Student: The target is DNA-directed RNA polymerase subunit Rpo5 from Candidatus Altarchaeota: MYKLENILVPKHEVLSGKDTERLLEFYNVTRGELPKIRKDDPALKGLGAKVGDIIKITRKSPSAGTAFYYRVVIEG

The starting nanobody, numbered sequentially like the target, is: DVQLVESGGGLVQPGGSLRLSCAASESLYNFLLMAWYRQGPGEQRELVAVIMLDGATNYADSVKGRFTISRDNAKNMVYLLMSNLRPEDTAVYYCNRIRDEPWGQGTQVTVSS

This is the structural model for those sequences.
Amino acid sequence: MYKLENILVPKHEVLSGKDTERLLEFYNVTRGELPKIRKDDPALKGLGAKVGDIIKITRKSPSAGTAFYYRVVIEG
Amino acid sequence: DVQLVESGGGLVQPGGSLRLSCAASESLYNFLLMAWYRQGPGEQRELVAVIMLDGATNYADSVKGRFTISRDNAKNMVYLLMSNLRPEDTAVYYCNRIRDEPWGQGTQVTVSS
């Protein structure tokens, strides 16, 4: 009856160039300052992520609602 | 304005360890990113370590493997555990949100034999 949505499996998506620019400006941060994720990370499978891309991670918490986190893609 | 108070610096011999603390005047759950910076004599302030609200970290190459940033969001504390310290780590250390103002007074770390 009820559908558990993304509580235990956070969504990963590649940000567009426009959304990347907005994110970096909003947090006053550079790509080099963000935490990293490897291009071959299993969470990025099928997303077509390239080195330098920003990954948006969406986590839904039962108590805290929806939260967004970010990584920059690196080769390794 | 958020107030950030750094502490835990001091004089230490090469190879030694220190743990820096940063107390924030409001909830750290409000800040996606927290960071430690340092500024050596006559140098520009440089990023040392970053920690995101979900615990993910990033480190400057010069400190990777030796320094560990952590955050206790419930206690409004950010920490920098520094190990295997070298003379080039001598600096005033500041915590802040990424490149935000104002800066606190910082805490002096001096690594000298």
């Amino acid at each position: 009856m009820y559908k558990l949505e993304n509580i235990l499996v956070p969504k990963h998506e590649v940000l567009s160039g426009k959304d990347t620019e907005r994110l970096l400006e909003f947090y006053n941060v550079t790509r080099g300052e963000l935490p990293k994720i490897r291009k071959d990370d299993p969470a990025l499978k099928g997303l077509g992520a390239k080195v330098g891309d920003i990954i948006k991670i969406t986590r839904k918490s039962p108590s805290a609602g929806t939260a967004f986190y970010y990584r920059v893609v690196i080769e390794g | 304005d958020v107030q950030l108070v750094e502490s835990g610096g001091g004089l230490v011999q090469p190879g030694g360890s220190l743990r820096l603390s940063c107390a924030a005047s409001e909830s750290l759950y409000n800040f996606l990113l927290m960071a430690w910076y340092r500024q050596g004599p006559g140098e520009q302030r440089e990023l040392v370590a970053v920690i995101m609200l979900d615990g993910a970290t990033n480190y400057a190459d010069s400190v990777k493997g030796r320094f560990t940033i952590s955050r206790d969001n419930a206690k409004n504390m950010v920490y920098l555990l520094m190990s295997n310290l070298r003379p080039e780590d001598t600096a005033v250390y500041y915590c802040n949100r990424i490149r935000d103002e104002p800066w606190g007074q910082g805490t002096q770390v001096t690594v000298s034999s």

Tutor: All structures and binding effects discussed here are inferred by computation, not measured.

Student: What does Leu33→Phe/Leu53→Asp do to the nanobody?

Tutor: It is computed to be strongly unfavorable. In the starting design, Leu33 in CDR1 rests against target Val29, and Leu53 in CDR2 against target Tyr69. The variant has no reliable binding pose. A bulkier ring might crowd the first contact and a charge might spoil the second, but their effects can't be separated.

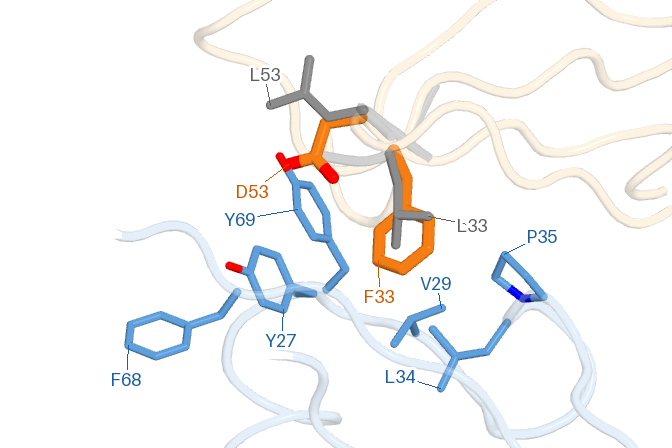
Leu33→Phe/Leu53→Asp near target Val29 and Tyr69, with old side chains in gray, new ones in orange and target residues in blue. Throughout, dashed lines are the polar contacts of just the one model drawn; the text goes by what most predictions agree on, which may be fewer bonds.

Student: What about Arg99→Ser, in CDR3?

Tutor: This swap is computed to be very unfavorable, and no dependable pose emerges. Arg99 only grazes target Asn28 in the starting design, so its contacts don't explain such a large loss.

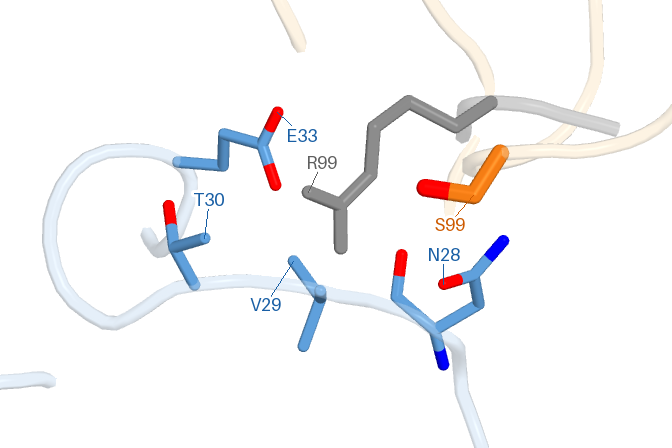
Arg99→Ser beside target Asn28 and Glu33.

Student: And Leu32→Arg/Arg99→Asn?

Tutor: The pair is computed to be heavily unfavorable, leaving the binder's placement uncertain. Leu32 in CDR1 nestles against target Tyr27, Tyr69 and Tyr70. That aromatic cluster may accommodate a compact nonpolar side chain more easily than a long charged one, though losing Arg99 could also be responsible.

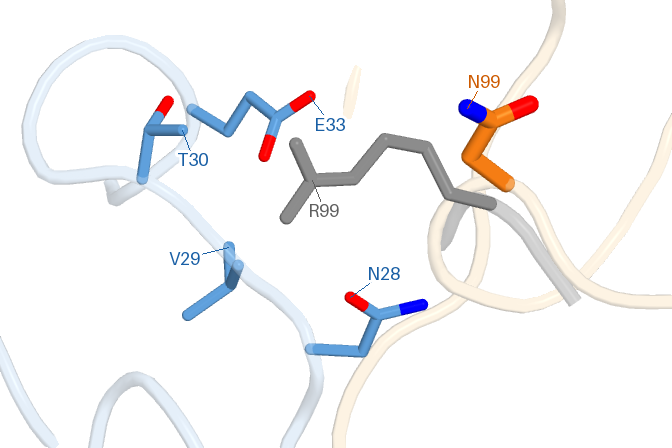
The Arg99→Asn swap near target Asn28 and Glu33.

Student: How does Val50→Leu/Ile98→Val fare?

Tutor: It is computed to be favorable and becomes the working design. In CDR2, Val50 only brushes target Glu33, whereas the longer leucine reaches the nonpolar ring of target Pro35. In CDR3, Val98 keeps the contact that isoleucine makes with target Val29. Elsewhere, binder Ala56 gains a contact with target Arg71, and binder Asn58 loses a hydrogen bond to the backbone of target Leu34. The added packing may help, but this variant alone can't divide the credit.

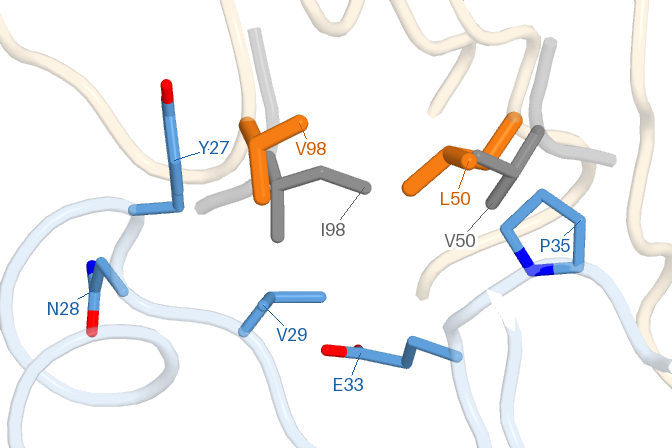
Val50→Leu/Ile98→Val with target Val29, Glu33 and Pro35.

Student: Building on that, what happens with Leu32→Ala/Arg99→Glu?

Tutor: The computed effect is strongly unfavorable, with no convincing pose. In the working design, Arg99 hydrogen-bonds with target Asn28 and forms a salt bridge with target Glu33. Glutamate would put like charges together there, while alanine at 32 would offer the target's tyrosines much less surface. Either could account for the loss.

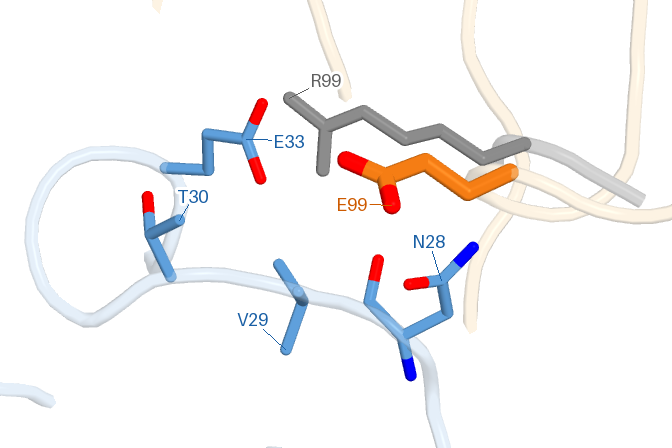
The Arg99→Glu swap near target Asn28 and Glu33.

Student: What about Leu32→Tyr by itself?

Tutor: That is computed to be highly unfavorable. Leucine's packing against target Tyr27, Tyr69 and Tyr70 gives way to a complex that can't be modelled with confidence. Aromatic rings often pack well together, but this spot may lack room for another ring and its hydroxyl.

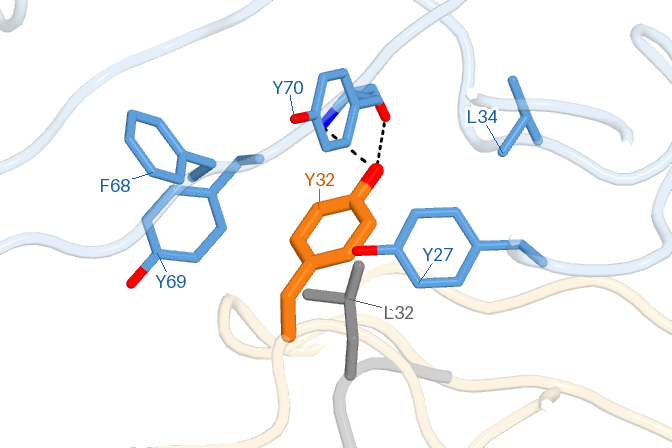
Leu32→Tyr among target Tyr27, Tyr69 and Tyr70.

Student: What does Leu53→Lys do?

Tutor: It is computed to be very unfavorable, and the pose becomes unreliable. Leucine lies against the ring of target Tyr69. Lysine can also interact with aromatic rings, but its flexible, charged chain seems a poor substitute for a branched hydrocarbon here.

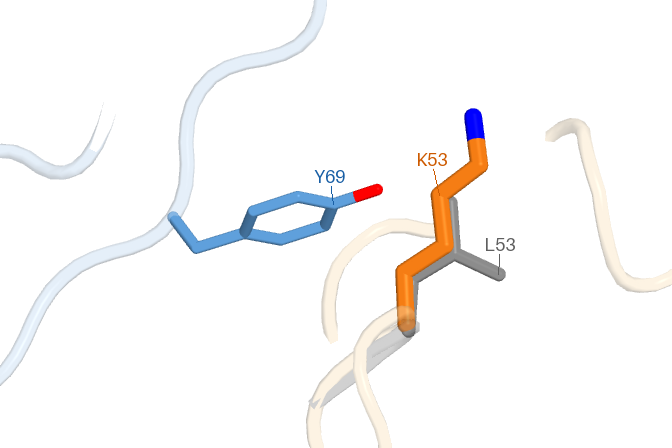
Leu53→Lys next to target Tyr69.

Student: And Leu50→Ser?

Tutor: This one is computed to be about neutral, so the working design keeps leucine. Serine trades packing on target Pro35 for a hydrogen bond to the backbone of target Glu33. Binder Leu33 and Tyr37 also gain contacts with that glutamate, and binder Arg99 with target Thr30. Meanwhile, binder Leu33 leaves target Tyr27, Ala56 leaves target Arg71, and Asn58 loses its bond to the target's Glu33 backbone. The gains and losses appear to cancel.

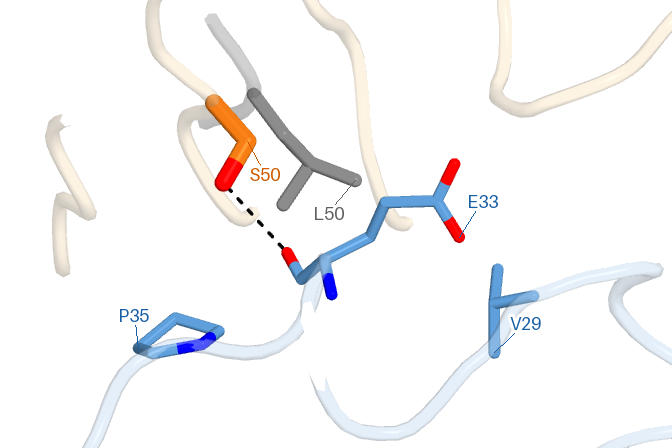
Leu50→Ser near target Glu33 and Pro35.

Student: What if we take Leu50→Val, restoring the original residue?

Tutor: The reversal is computed to be unfavorable. Valine gives up target Pro35 and only skims target Glu33. Since Val98 stays in place, this shows that Leu50 contributes in its own right. Valine probably falls between two workable options, lacking both leucine's reach and serine's hydroxyl.

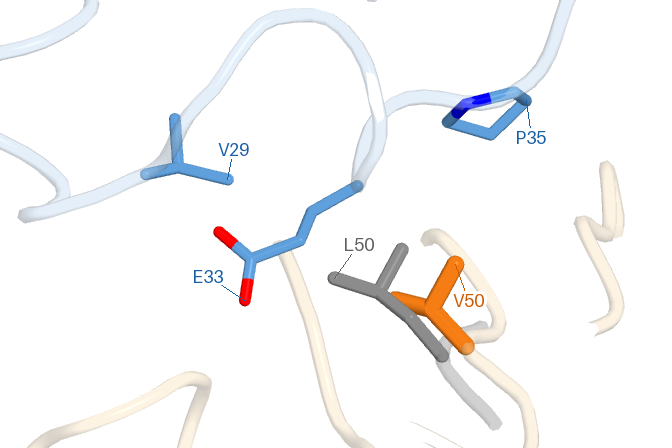
Leu50→Val near target Glu33 and Pro35.

Student: How about Ala56→Met/Val98→Pro?

Tutor: Together they are computed to be strongly unfavorable, and no trustworthy pose results. Ala56 in CDR2 sits against target Pro35 and Arg71, where methionine may be too large. Proline could distort CDR3 where Val98 meets target Val29. Neither swap can be singled out.

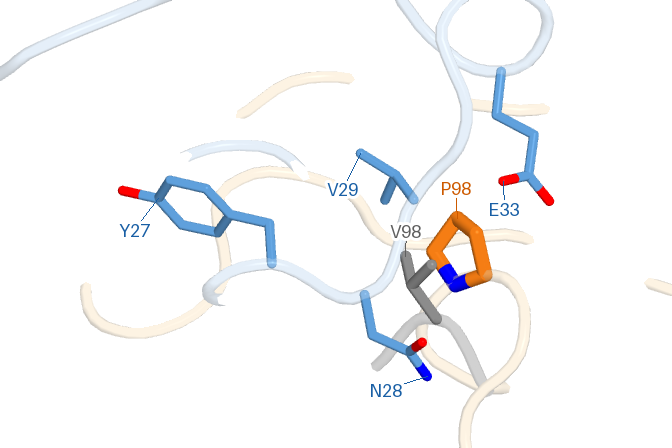
The Val98→Pro swap near target Tyr27 and Val29.

Student: What is the outcome of Leu50→Phe/Leu53→Gln?

Tutor: It is computed to be heavily unfavorable, without a well-defined pose. These leucines cover target Pro35 and Tyr69, respectively. Phenylalanine stays nonpolar but needs more space, while glutamine is about the right size but polar, so the problem could be shape, chemistry or both.

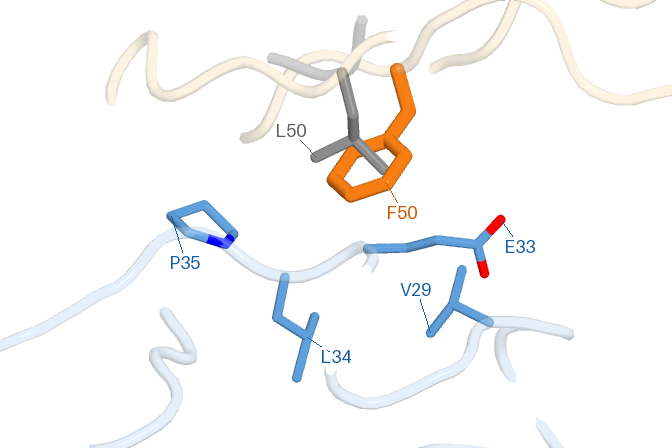
The Leu50→Phe swap beside target Leu34 and Pro35.

Student: And Leu50→Lys/Ala56→Pro?

Tutor: Their computed effect is very unfavorable, and the binder has no clear placement. Both original residues touch target Pro35. Lysine would bring a charge to that nonpolar contact, and proline would restrict the CDR2 backbone, though we can't tell which matters more.

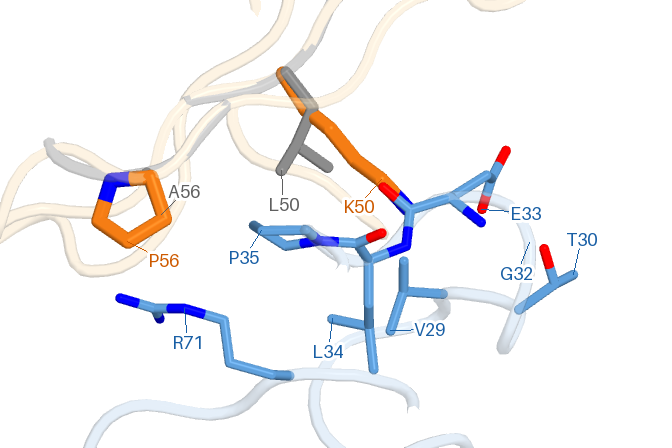
Leu50→Lys/Ala56→Pro around target Glu33, Pro35 and Arg71.

Student: What happens with Leu53→Glu?

Tutor: It is computed to be strongly unfavorable. The binder adopts a different pose, in which Glu53 forms a salt bridge with target Lys56 and lies against target Phe68, in place of leucine's contact with target Tyr69. A new salt bridge can look attractive, yet here it apparently fails to make up for leaving the earlier arrangement.

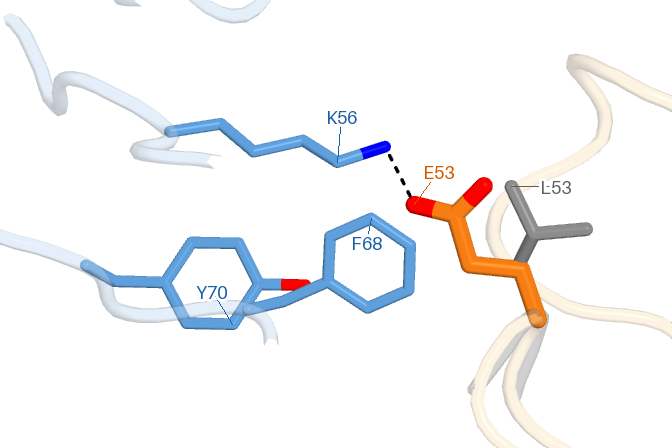
Leu53→Glu with target Lys56, Phe68 and Tyr70, the old binder overlaid on the new pose.

Student: And Leu53→Val?

Tutor: Valine is computed to be highly unfavorable too, with no reliable pose. Being nonpolar is therefore not enough at this position. Valine is shorter and branches closer to the backbone, so it may miss target Tyr69 or alter the loop's shape.

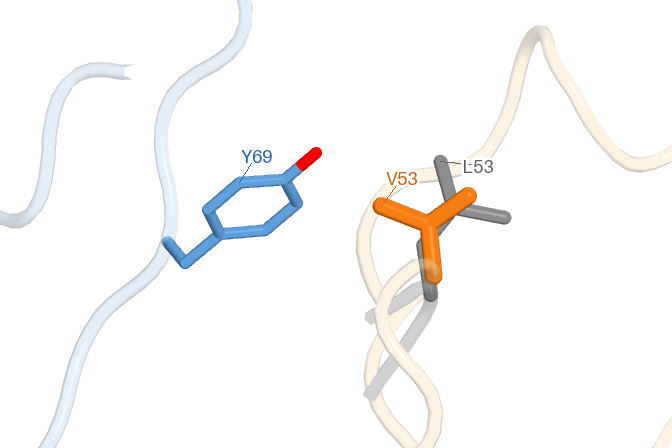
Leu53→Val next to target Tyr69.

Student: What does Met52→Lys/Leu53→Trp give?

Tutor: A result computed to be very unfavorable, with the pose left in doubt. Met52 in CDR2 spans target Pro35, Tyr69 and Tyr70, a surface suited to its flexible, uncharged chain. Lysine might bury a charge there, and tryptophan might be too bulky beside target Tyr69. The variant doesn't distinguish these possibilities.

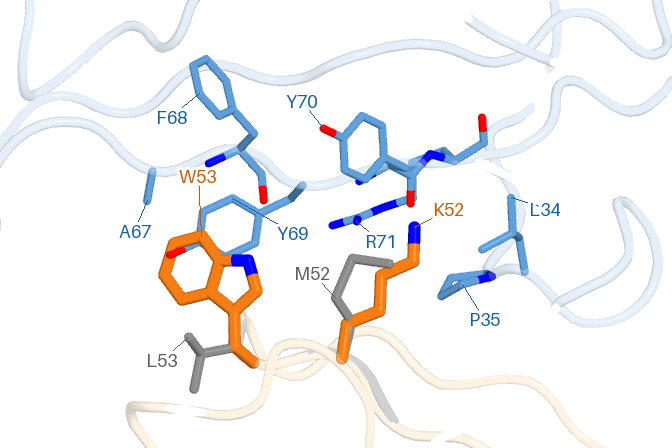
Met52→Lys/Leu53→Trp near target Pro35, Tyr69 and Tyr70.

Student: How does Asp54→Glu/Ala56→Pro do?

Tutor: This combination is computed to be strongly unfavorable and yields no credible pose. Asp54 in CDR2 leans on target Tyr69 and forms a salt bridge with target Arg71. Glutamate preserves the charge but carries it farther out. That could upset the geometry, or proline could, by reshaping the loop where Ala56 meets the same arginine.

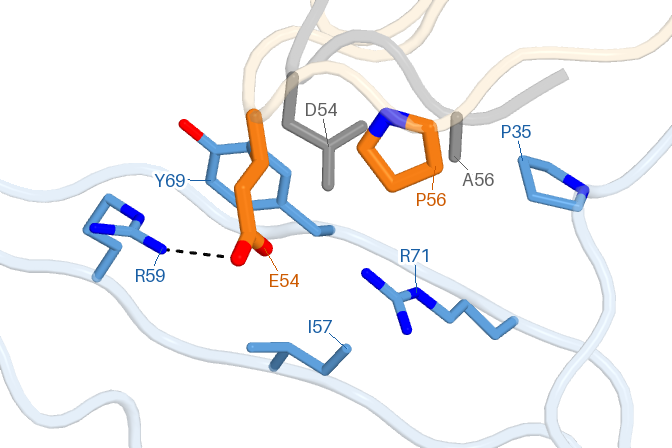
Asp54→Glu/Ala56→Pro near target Pro35, Tyr69 and Arg71.

Student: What about Val98→Thr?

Tutor: It is computed to be favorable, and the working design now carries Thr98 along with Leu50. Threonine has nearly valine's shape, so it still packs against target Val29, while its hydroxyl offers a way to hydrogen-bond to the backbone of target Tyr27. That bond appears, as does one from binder Asp100 to target Asn28, although binder Ala56 loses contact with target Arg71. The benefit likely comes from adding polar contacts while preserving the fit against the target's valine.

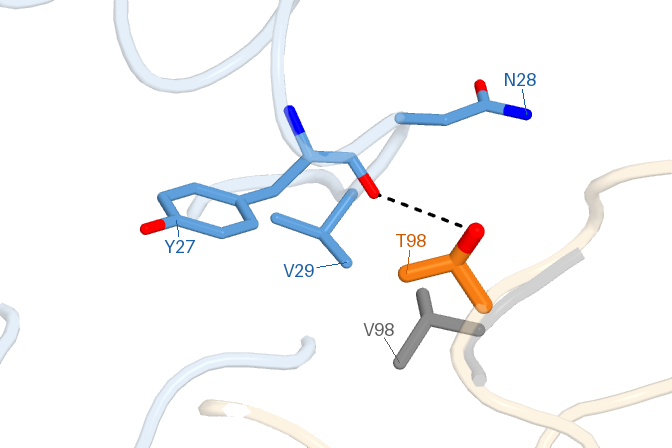
Val98→Thr with target Tyr27, Asn28 and Val29.

Student: From there, what does Ala56→Pro/Asn58→Leu do?

Tutor: The pair is computed to be heavily unfavorable, and a dependable pose is lost. Asn58 in CDR2 hydrogen-bonds to the backbone of target Gly32 and Glu33, which leucine's side chain cannot do. Proline also replaces the alanine against target Pro35, so the missing bonds are only one possible cause.

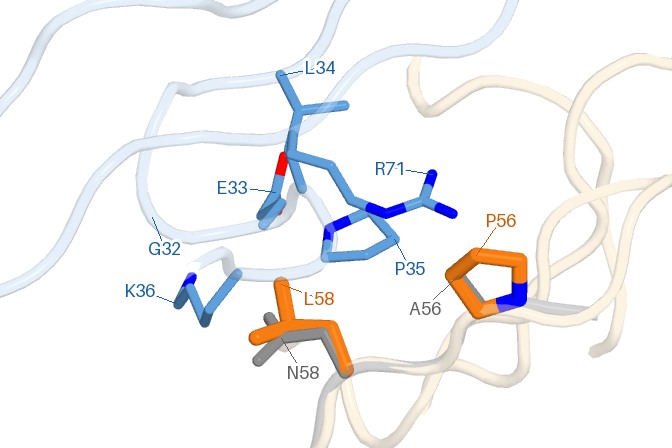
Ala56→Pro/Asn58→Leu near target Gly32, Glu33 and Pro35.

Student: And Leu50→Val/Thr98→His?

Tutor: That is computed to be strongly unfavorable, with no convincing pose. Valine at 50 is already predicted to cost something by itself, probably through losing target Pro35. Histidine may add to the damage if its ring can't reproduce threonine's combination of a backbone bond to target Tyr27 and packing on target Val29.

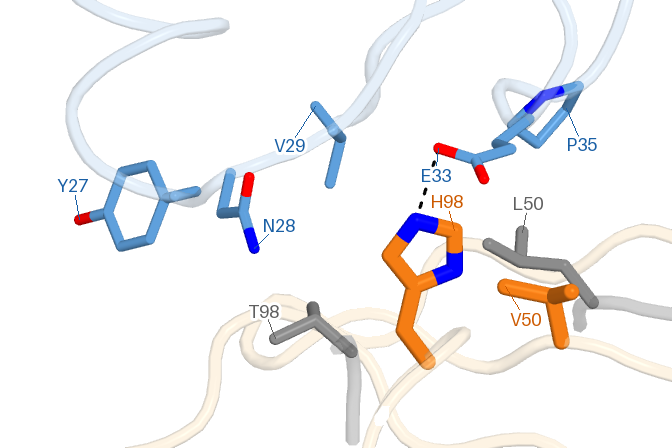
Leu50→Val/Thr98→His with target Tyr27, Val29 and Pro35.

Student: Which design comes out best overall?

Tutor: The working design with Val50→Leu/Ile98→Thr relative to the start. It is computed to be far more favorable than the starting nanobody, though its predicted interface is only moderately confident.

Its sequence is: DVQLVESGGGLVQPGGSLRLSCAASESLYNFLLMAWYRQGPGEQRELVALIMLDGATNYADSVKGRFTISRDNAKNMVYLLMSNLRPEDTAVYYCNRTRDEPWGQGTQVTVSS

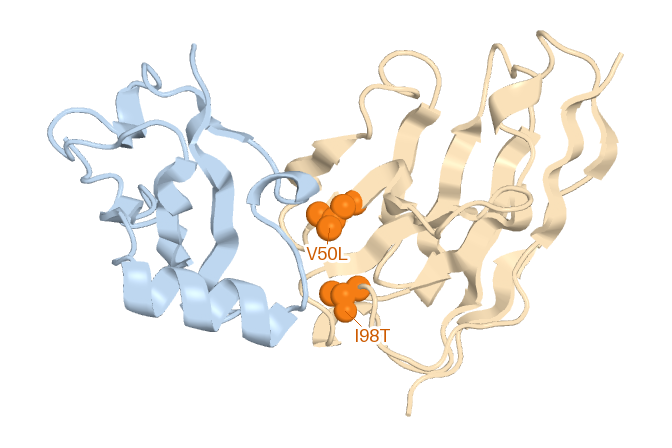
The final complex, with the target in pale blue, the binder in pale orange and the changed side chains, Leu50 and Thr98, as orange spheres.

Student: So what does this target want from a binder?

Tutor: The predictions favor closely fitted nonpolar side chains with polar contacts around them. Binder Leu32 and Met52 cover the target's tyrosines, Leu33 meets target Tyr27 and Val29, and Leu50, Met52 and Ala56 gather around target Pro35. Serine does about as well as leucine at 50, with a backbone hydrogen bond instead. Leucine is also preferred at 53, although it is not among the final modelled contacts, so its role may partly be to shape the loop.

Among the binder's polar residues, the predictions favor a small, hydroxyl-bearing threonine at 98. The best design also keeps Asp54 opposite target Arg71, Arg99 opposite target Glu33, Asn58 bonded to the target's backbone and Asp100 bonded to target Asn28.

The clearest swaps to avoid, each computed to be unfavorable alone, are tyrosine at 32, valine at 50, serine at 99, and lysine, glutamate or valine at 53. Proline at 56 or 98 also looks risky, but it appears only alongside other swaps, so that warning is less certain.